# Reading a minibinder interface, mutation by mutation

The target is a thiol-disulfide isomerase/thioredoxin from Actinomycetes.

Target sequence: MSDTLVLTAADLGGPLGERATLVQFSTAFCQPCRAARRVLGEVGAMLDGVEYVEIDAESHLDLVRRLDVLRTPTVLVLDAEGRVATRADGPPTKPAVIAALGTVL

Starting binder sequence: MSAEEFKEERRKIMEKVEKGNVSKEEVDELFNELNRMFLKLLEEGKITKEFIEEQKKVIDEFLEKYPNQ

Predicted complex (target, then binder):
Amino acid sequence: MSDTLVLTAADLGGPLGERATLVQFSTAFCQPCRAARRVLGEVGAMLDGVEYVEIDAESHLDLVRRLDVLRTPTVLVLDAEGRVATRADGPPTKPAVIAALGTVL
Amino acid sequence: MSAEEFKEERRKIMEKVEKGNVSKEEVDELFNELNRMFLKLLEEGKITKEFIEEQKKVIDEFLEKYPNQ
Repeated sequence: MSDTLVLTAADLGGPLGERATLVQFSTAFCQPCRAARRVLGEVGAMLDGVEYVEIDAESHLDLVRRLDVLRTPTVLVLDAEGRVATRADGPPTKPAVIAALGTVL
Repeated sequence: MSAEEFKEERRKIMEKVEKGNVSKEEVDELFNELNRMFLKLLEEGKITKEFIEEQKKVIDEFLEKYPNQ
């Protein structure tokens, strides 16, 4: 298998969280991405060791292609090793994000 | 679809907003469709970084004129 299911700090342009990483793919044209940013930022701030990373799809074409990102927002929850544990295609709710983190913490 | 189709749809959306014939909800939906089209072009490798930068500039300038989006 390729490395499409594991993301590195280089892929993200920043450090992985020690316990988990919340990733949003967005574009300059994505209106619902603002709400997603707020939800993910709030959840990430609740917990030590959880990082939030936003990836601008138009500046990360190789990653977009590798992960087959077809809509925004697309949200990933990564474990401590950068493995994609969950993926949501569309705006997440706060409870859904918290539940997804529960599977990797 | 093509980079030319994206530009044409962008132009049509801008024209509708300039004329004032659309509600905020309609504008949001039109831009959501444009975003889906953009992502498909990205995924297919049919557009260049230069094209992307041009379109972002055009849209950014437009939204400064019509900021209530």

Every structure and every verdict on binding here comes from a computed prediction, with nothing measured.

## 1. L39D

L39D is disfavored by the calculation, so the starting design remains the incumbent. Binder L39, on helix 2, rests against target T27, R71 and T72, while the aspartate design has no dependable pose. A short, charged side chain probably makes a poor substitute for leucine's nonpolar surface, even near an arginine.

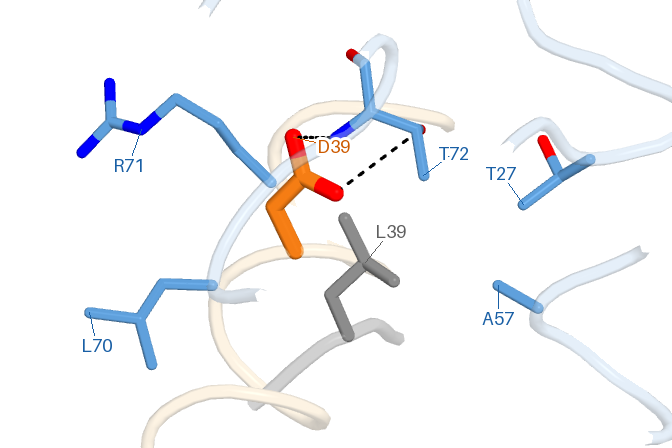
L39D beside target T27, R71 and T72, with the old side chain in gray, the new one in orange and target residues in blue. Dashes in these pictures mark polar contacts in a single prediction; some don't hold up in repeat predictions, and the text doesn't count them.

## 2. N35Q

The calculation disfavors N35Q. Binder N35, on helix 2, hydrogen-bonds to target T27 and T72 and lies against target F29. With glutamine, the binder's placement becomes uncertain. The amide survives, but an extra methylene may push it past its partners.

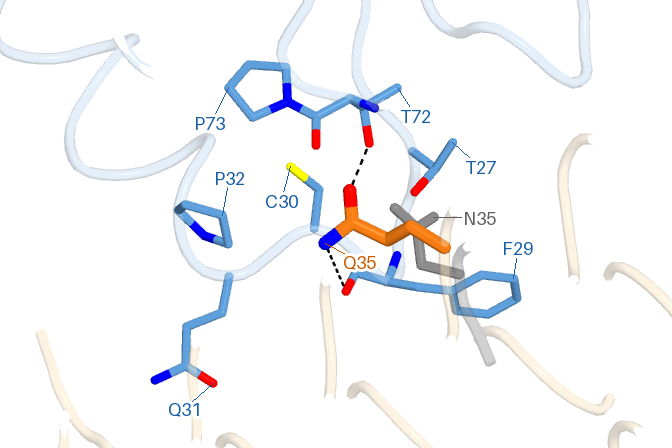
N35Q with nearby target residues, including T27, F29 and T72.

## 3. N35H + E43Y

Together, N35H + E43Y are disfavored. Histidine replaces the hydrogen-bonding amide with a ring. Tyrosine removes a negative charge near target D68, at a helix 2 position whose backbone hydrogen-bonds to target R65. Any relief of repulsion is apparently not enough, and no reliable pose emerges to show what either mutation does.

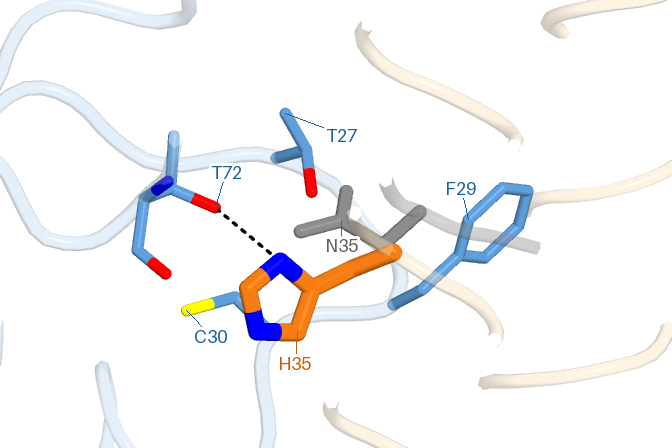
N35H among target T27, F29, C30 and T72.

## 4. F38A

F38A is strongly favored by the calculation and becomes the incumbent. Binder F38, on helix 2, presses against target T27, F29 and E58, whereas alanine only grazes F29, and the binder shifts.

In the new pose, binder D28 meets target P32, binder E29 forms a salt bridge with target R71, and binder N32 leans on that same arginine. In exchange, binder N35 loses its hydrogen bond to target T72, and binder L39 leaves target T27 and R71. The bulky ring may have been propping the helix away from a better fit.

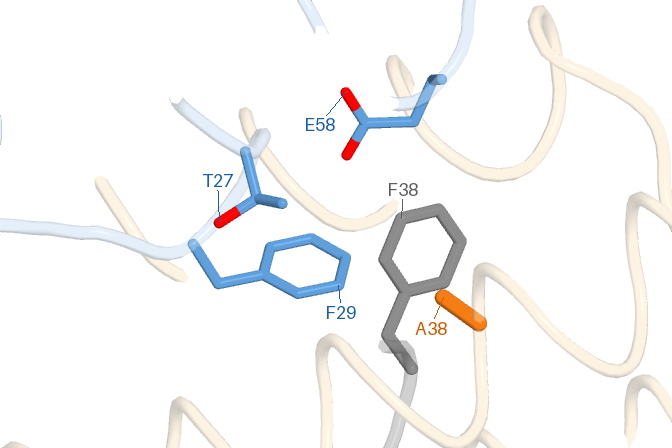
F38A facing target T27, F29 and E58.

## 5. I59V

The calculation favors I59V, which joins F38A in the incumbent. At this helix 3 position, both isoleucine and valine contact target F29, although binder K56 loses its own contact with that ring. Valine keeps a branched, nonpolar surface with one less carbon and may fit more comfortably, but the contacts offer no clear explanation.

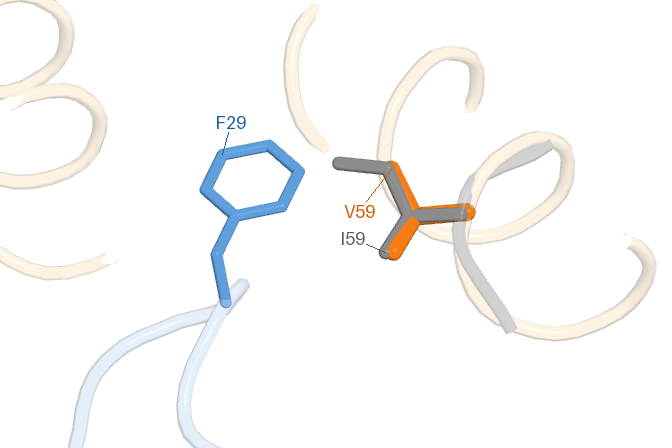
I59V next to target F29.

## 6. N32Y + I52V

N32Y + I52V is strongly disfavored. Binder N32, on helix 2, lies against target R71 and hydrogen-bonds to the backbone of target T72. Binder I52, on helix 3, touches target F29 and E58. The new design cannot be placed reliably. Tyrosine might disrupt the backbone bond and valine might loosen the packing, but their effects cannot be separated.

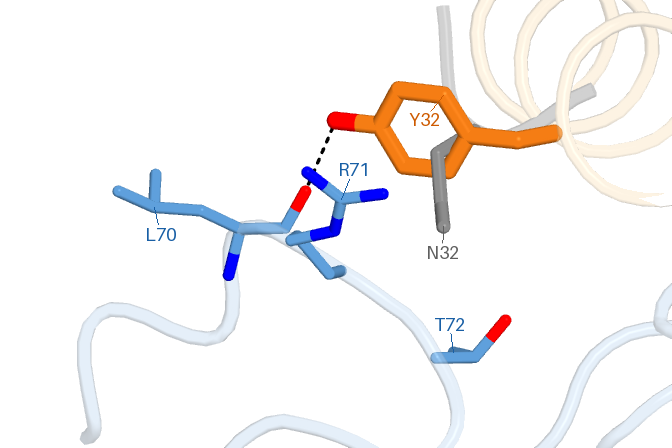
N32Y alongside target L70, R71 and T72.

## 7. L42T

The calculation strongly disfavors L42T. From helix 2, binder L42 reaches target E58 and L61, and with threonine there is no convincing complex. The shorter, more polar side chain probably cannot cover this patch as leucine does.

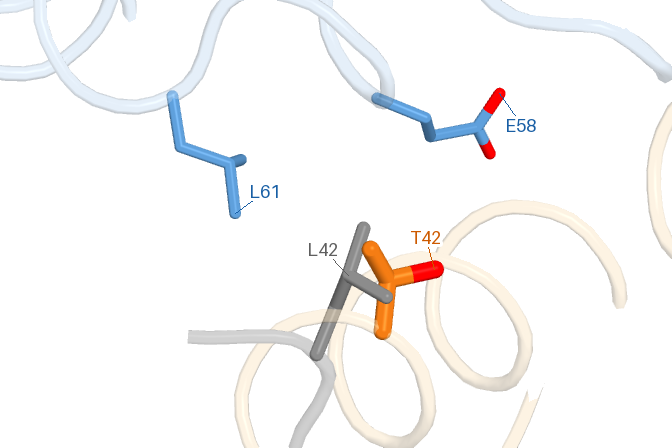
L42T opposite target E58 and L61.

## 8. Q55L

Against the incumbent, Q55L is disfavored. Both side chains contact target F29 from helix 3. Elsewhere, binder K49 gains contact with target S59, but binder L42 parts from target L61 and binder I52 from target F29. Leucine is a natural partner for an aromatic ring, so the cost may lie in this disturbed packing nearby.

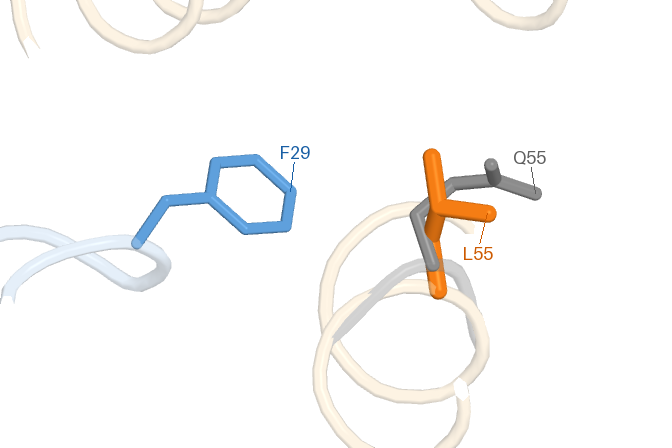
Q55L beside target F29.

## 9. L39Y

L39Y is heavily disfavored by the calculation. In the incumbent's shifted pose, binder L39 sits against target A57 and E58, while the tyrosine design finds no trustworthy placement. Taken with L39D, this suggests a site suited to a medium-sized nonpolar side chain.

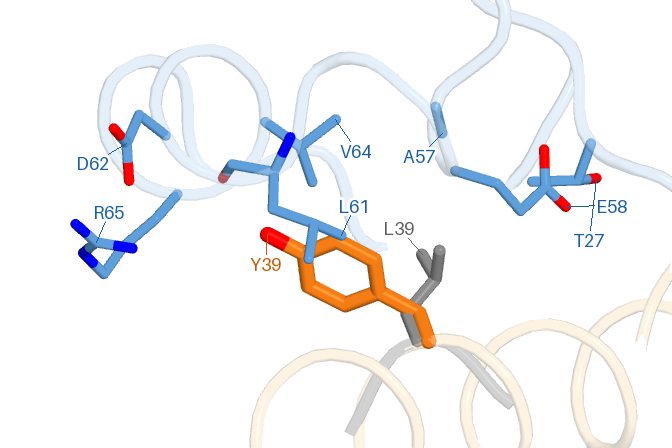
L39Y overlaid on the earlier design's pose, near target A57, E58 and L61.

## 10. R36A

The calculation strongly disfavors R36A. Binder R36, on helix 2, rests on target L70 and hydrogen-bonds to its backbone, while alanine makes no lasting contact. Binder L42 also loses target L61, though binder K49 picks up target S59. Arginine's hold on the loop seems to outweigh any repulsion from nearby target R71.

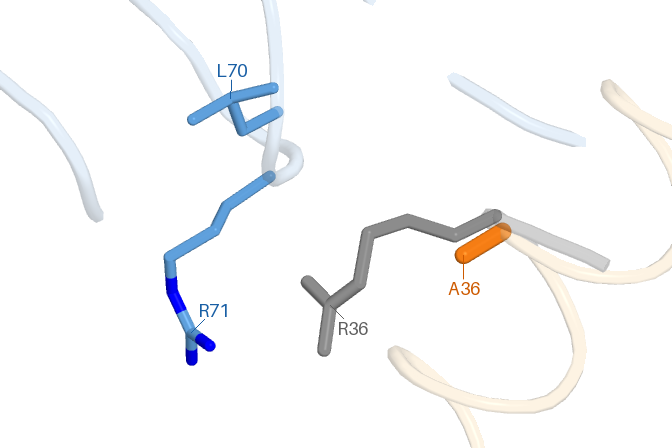
R36A near target L70 and R71.

## 11. I52Y + K56F

The pair I52Y + K56F is strongly disfavored. In the incumbent, binder I52 meets target F29 and E58, and binder K56, a turn along helix 3, meets target A28. With both made aromatic, the pose is unresolved. Crowding is plausible, but either mutation could be responsible.

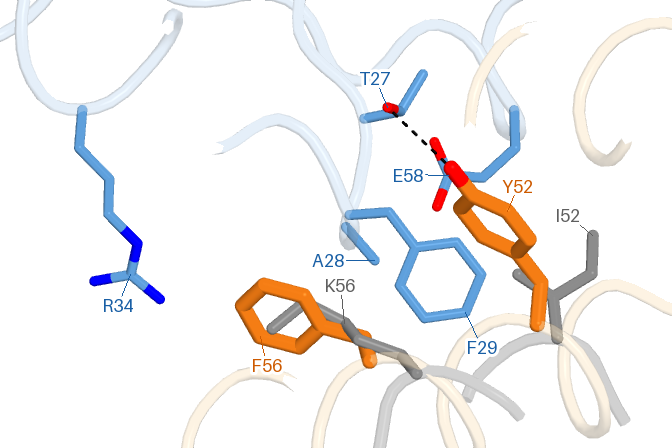
I52Y + K56F with target residues including A28, F29 and E58.

## 12. A3I

A3I leaves the calculation essentially indifferent and is not carried forward. Neither alanine nor isoleucine keeps contact with the target from this helix 1 position, so the added nonpolar surface presumably has nothing to engage.

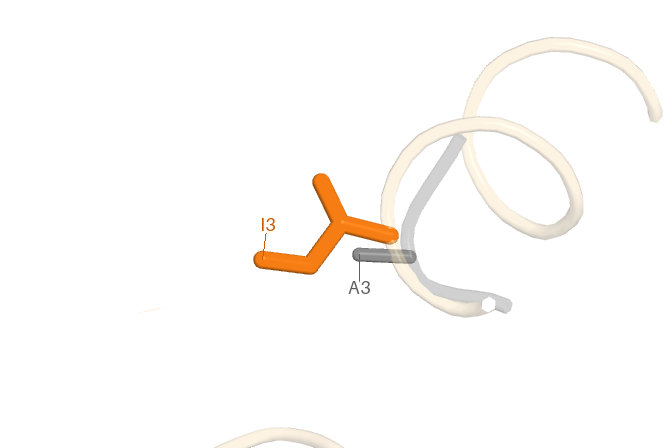
A3I, with no target residue close enough to draw.

## 13. N68Q

N68Q comes out about level, and the incumbent stays. Binder N68, in a loop at the chain's end, has no consistent target partner, and glutamine merely brushes target Q31. Binder R36 stops packing against target L70, hinting that its backbone hydrogen bond may be the more useful interaction.

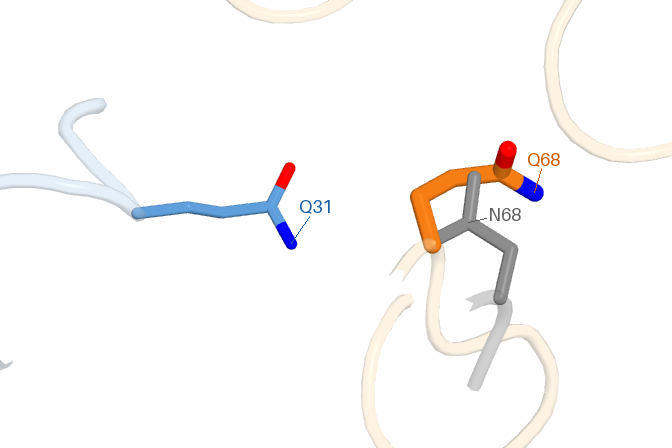
N68Q near target Q31.

## 14. E29Q + N35H

The calculation strongly disfavors E29Q + N35H. Glutamine removes the charge behind binder E29's salt bridge to target R71. Histidine replaces binder N35, which now nestles against target T27 and F29, hydrogen-bonding to the former and to the latter's backbone. No credible pose results, and either change on helix 2 could explain that.

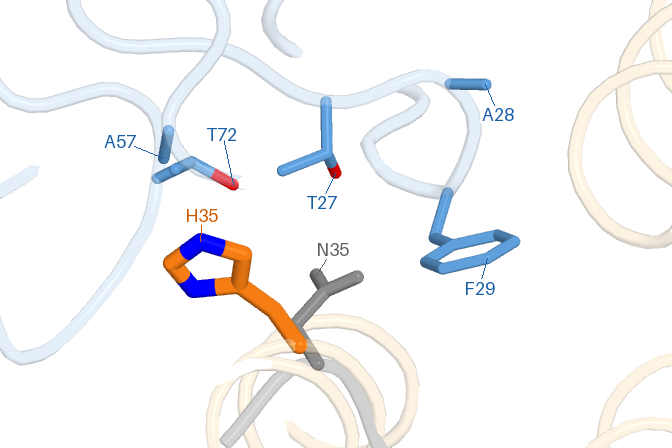
N35H surrounded by target residues including T27, F29 and T72.

## 15. D28F + L63F

D28F + L63F is favored, and both mutations enter the incumbent. On helix 2, binder D28 touches target P32, while phenylalanine also reaches target R71 and P91. On helix 3, binder F63 keeps leucine's contact with target Q31. Binder F31 loses contact with target F29.

Aromatic rings pack well against proline and arginine, which makes F28 a plausible source of the gain. Neither mutation is tested alone, however, so the credit belongs to the pair.

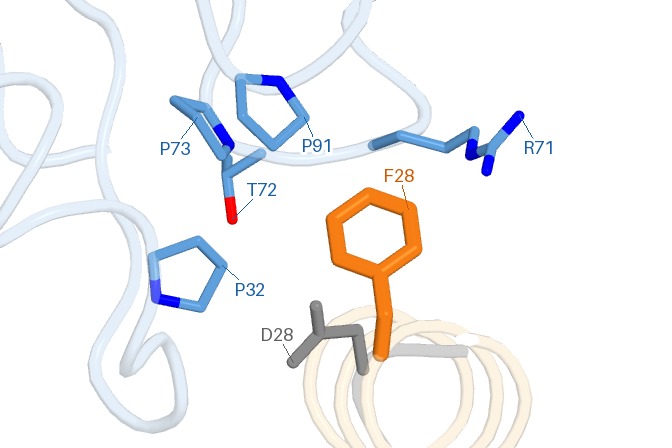
D28F with target residues including P32, R71 and P91.

## 16. N35W

N35W is strongly disfavored by the calculation. A large indole replaces the amide that bonds to target T27 and the target F29 backbone, and the binder's position becomes doubtful. Like glutamine and histidine, tryptophan is larger than asparagine, consistent with a tight polar site.

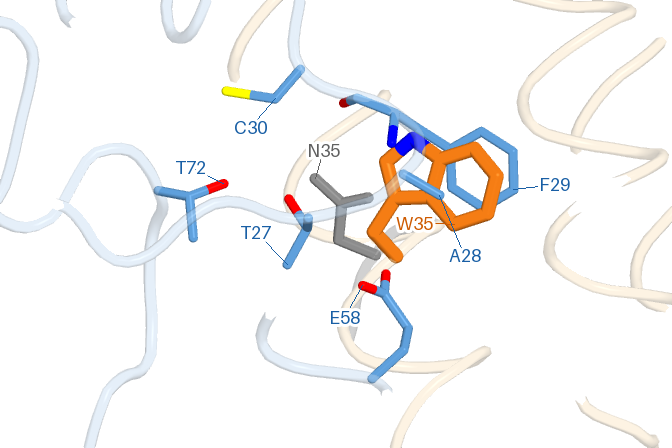
N35W overlaid on the earlier design's pose, near target T27, F29 and T72.

## 17. L34I + I52A

The calculation heavily disfavors L34I + I52A. Binder L34, on helix 2, and binder I52 both touch target F29, with I52 also meeting target E58. The new design has no well-defined pose. Altered branching at one position, lost bulk at the other, or both may spoil the fit around the ring.

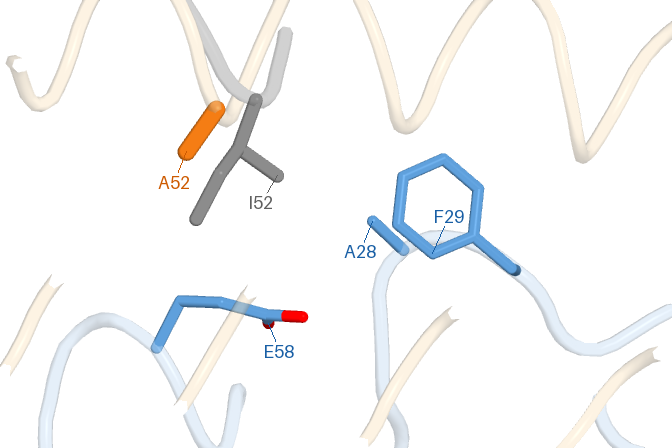
I52A overlaid on the earlier design's pose, beside target A28, F29 and E58.

## 18. K56L

K56L is strongly disfavored. Binder K56 lies against target A28, and the leucine design cannot be positioned with confidence. That contact hardly explains so large an effect, although lysine's flexibility or charge may matter.

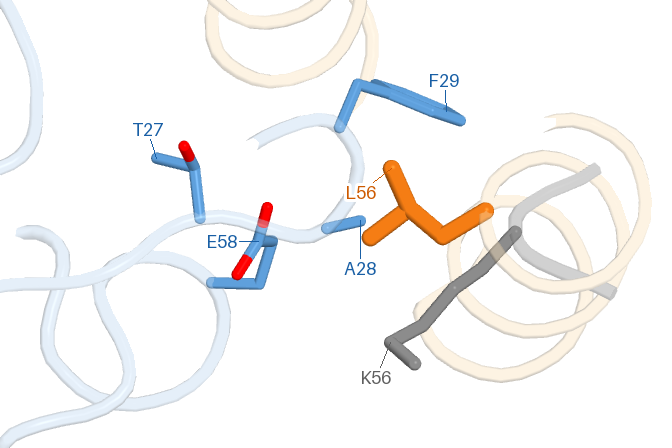
K56L overlaid on the earlier design's pose, near target A28, F29 and E58.

## What this target wants

The best design is F38A + I59V + D28F + L63F, which is strongly favored over the start and has a confidently predicted interface.

Final sequence: MSAEEFKEERRKIMEKVEKGNVSKEEVFELFNELNRMALKLLEEGKITKEFIEEQKKVVDEFFEKYPNQ

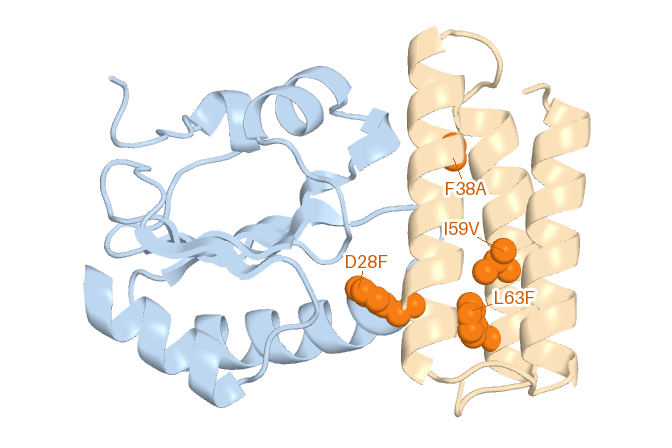
The final complex, with the target in pale blue, the binder in pale orange and side chains that differ from the start as orange spheres.

The predictions favor a close, largely nonpolar fit around target F29, supplied by binder F6, L34, I52, Q55 and V59. On helix 2, they favor a small residue at 38, a compact hydrogen-bonding asparagine at 35, and leucines at 39 and 42 against target E58 and L61.

Along the target's L70 to T72 loop, the preferred design uses binder N32 and R36 for backbone hydrogen bonds and E29 for a salt bridge. Phenylalanines at binder 28 and 63 are favored as a pair. Binder E43 and D60 add modelled salt bridges to target R65 and R34, though neither is tested alone.

In the binder, the predictions argue against enlarging N35, restoring the ring at 38, putting aspartate or tyrosine at 39, shortening R36 or L42, and swapping Q55 or K56 for leucine. Keeping I52 also looks prudent, although it only ever changes alongside another residue.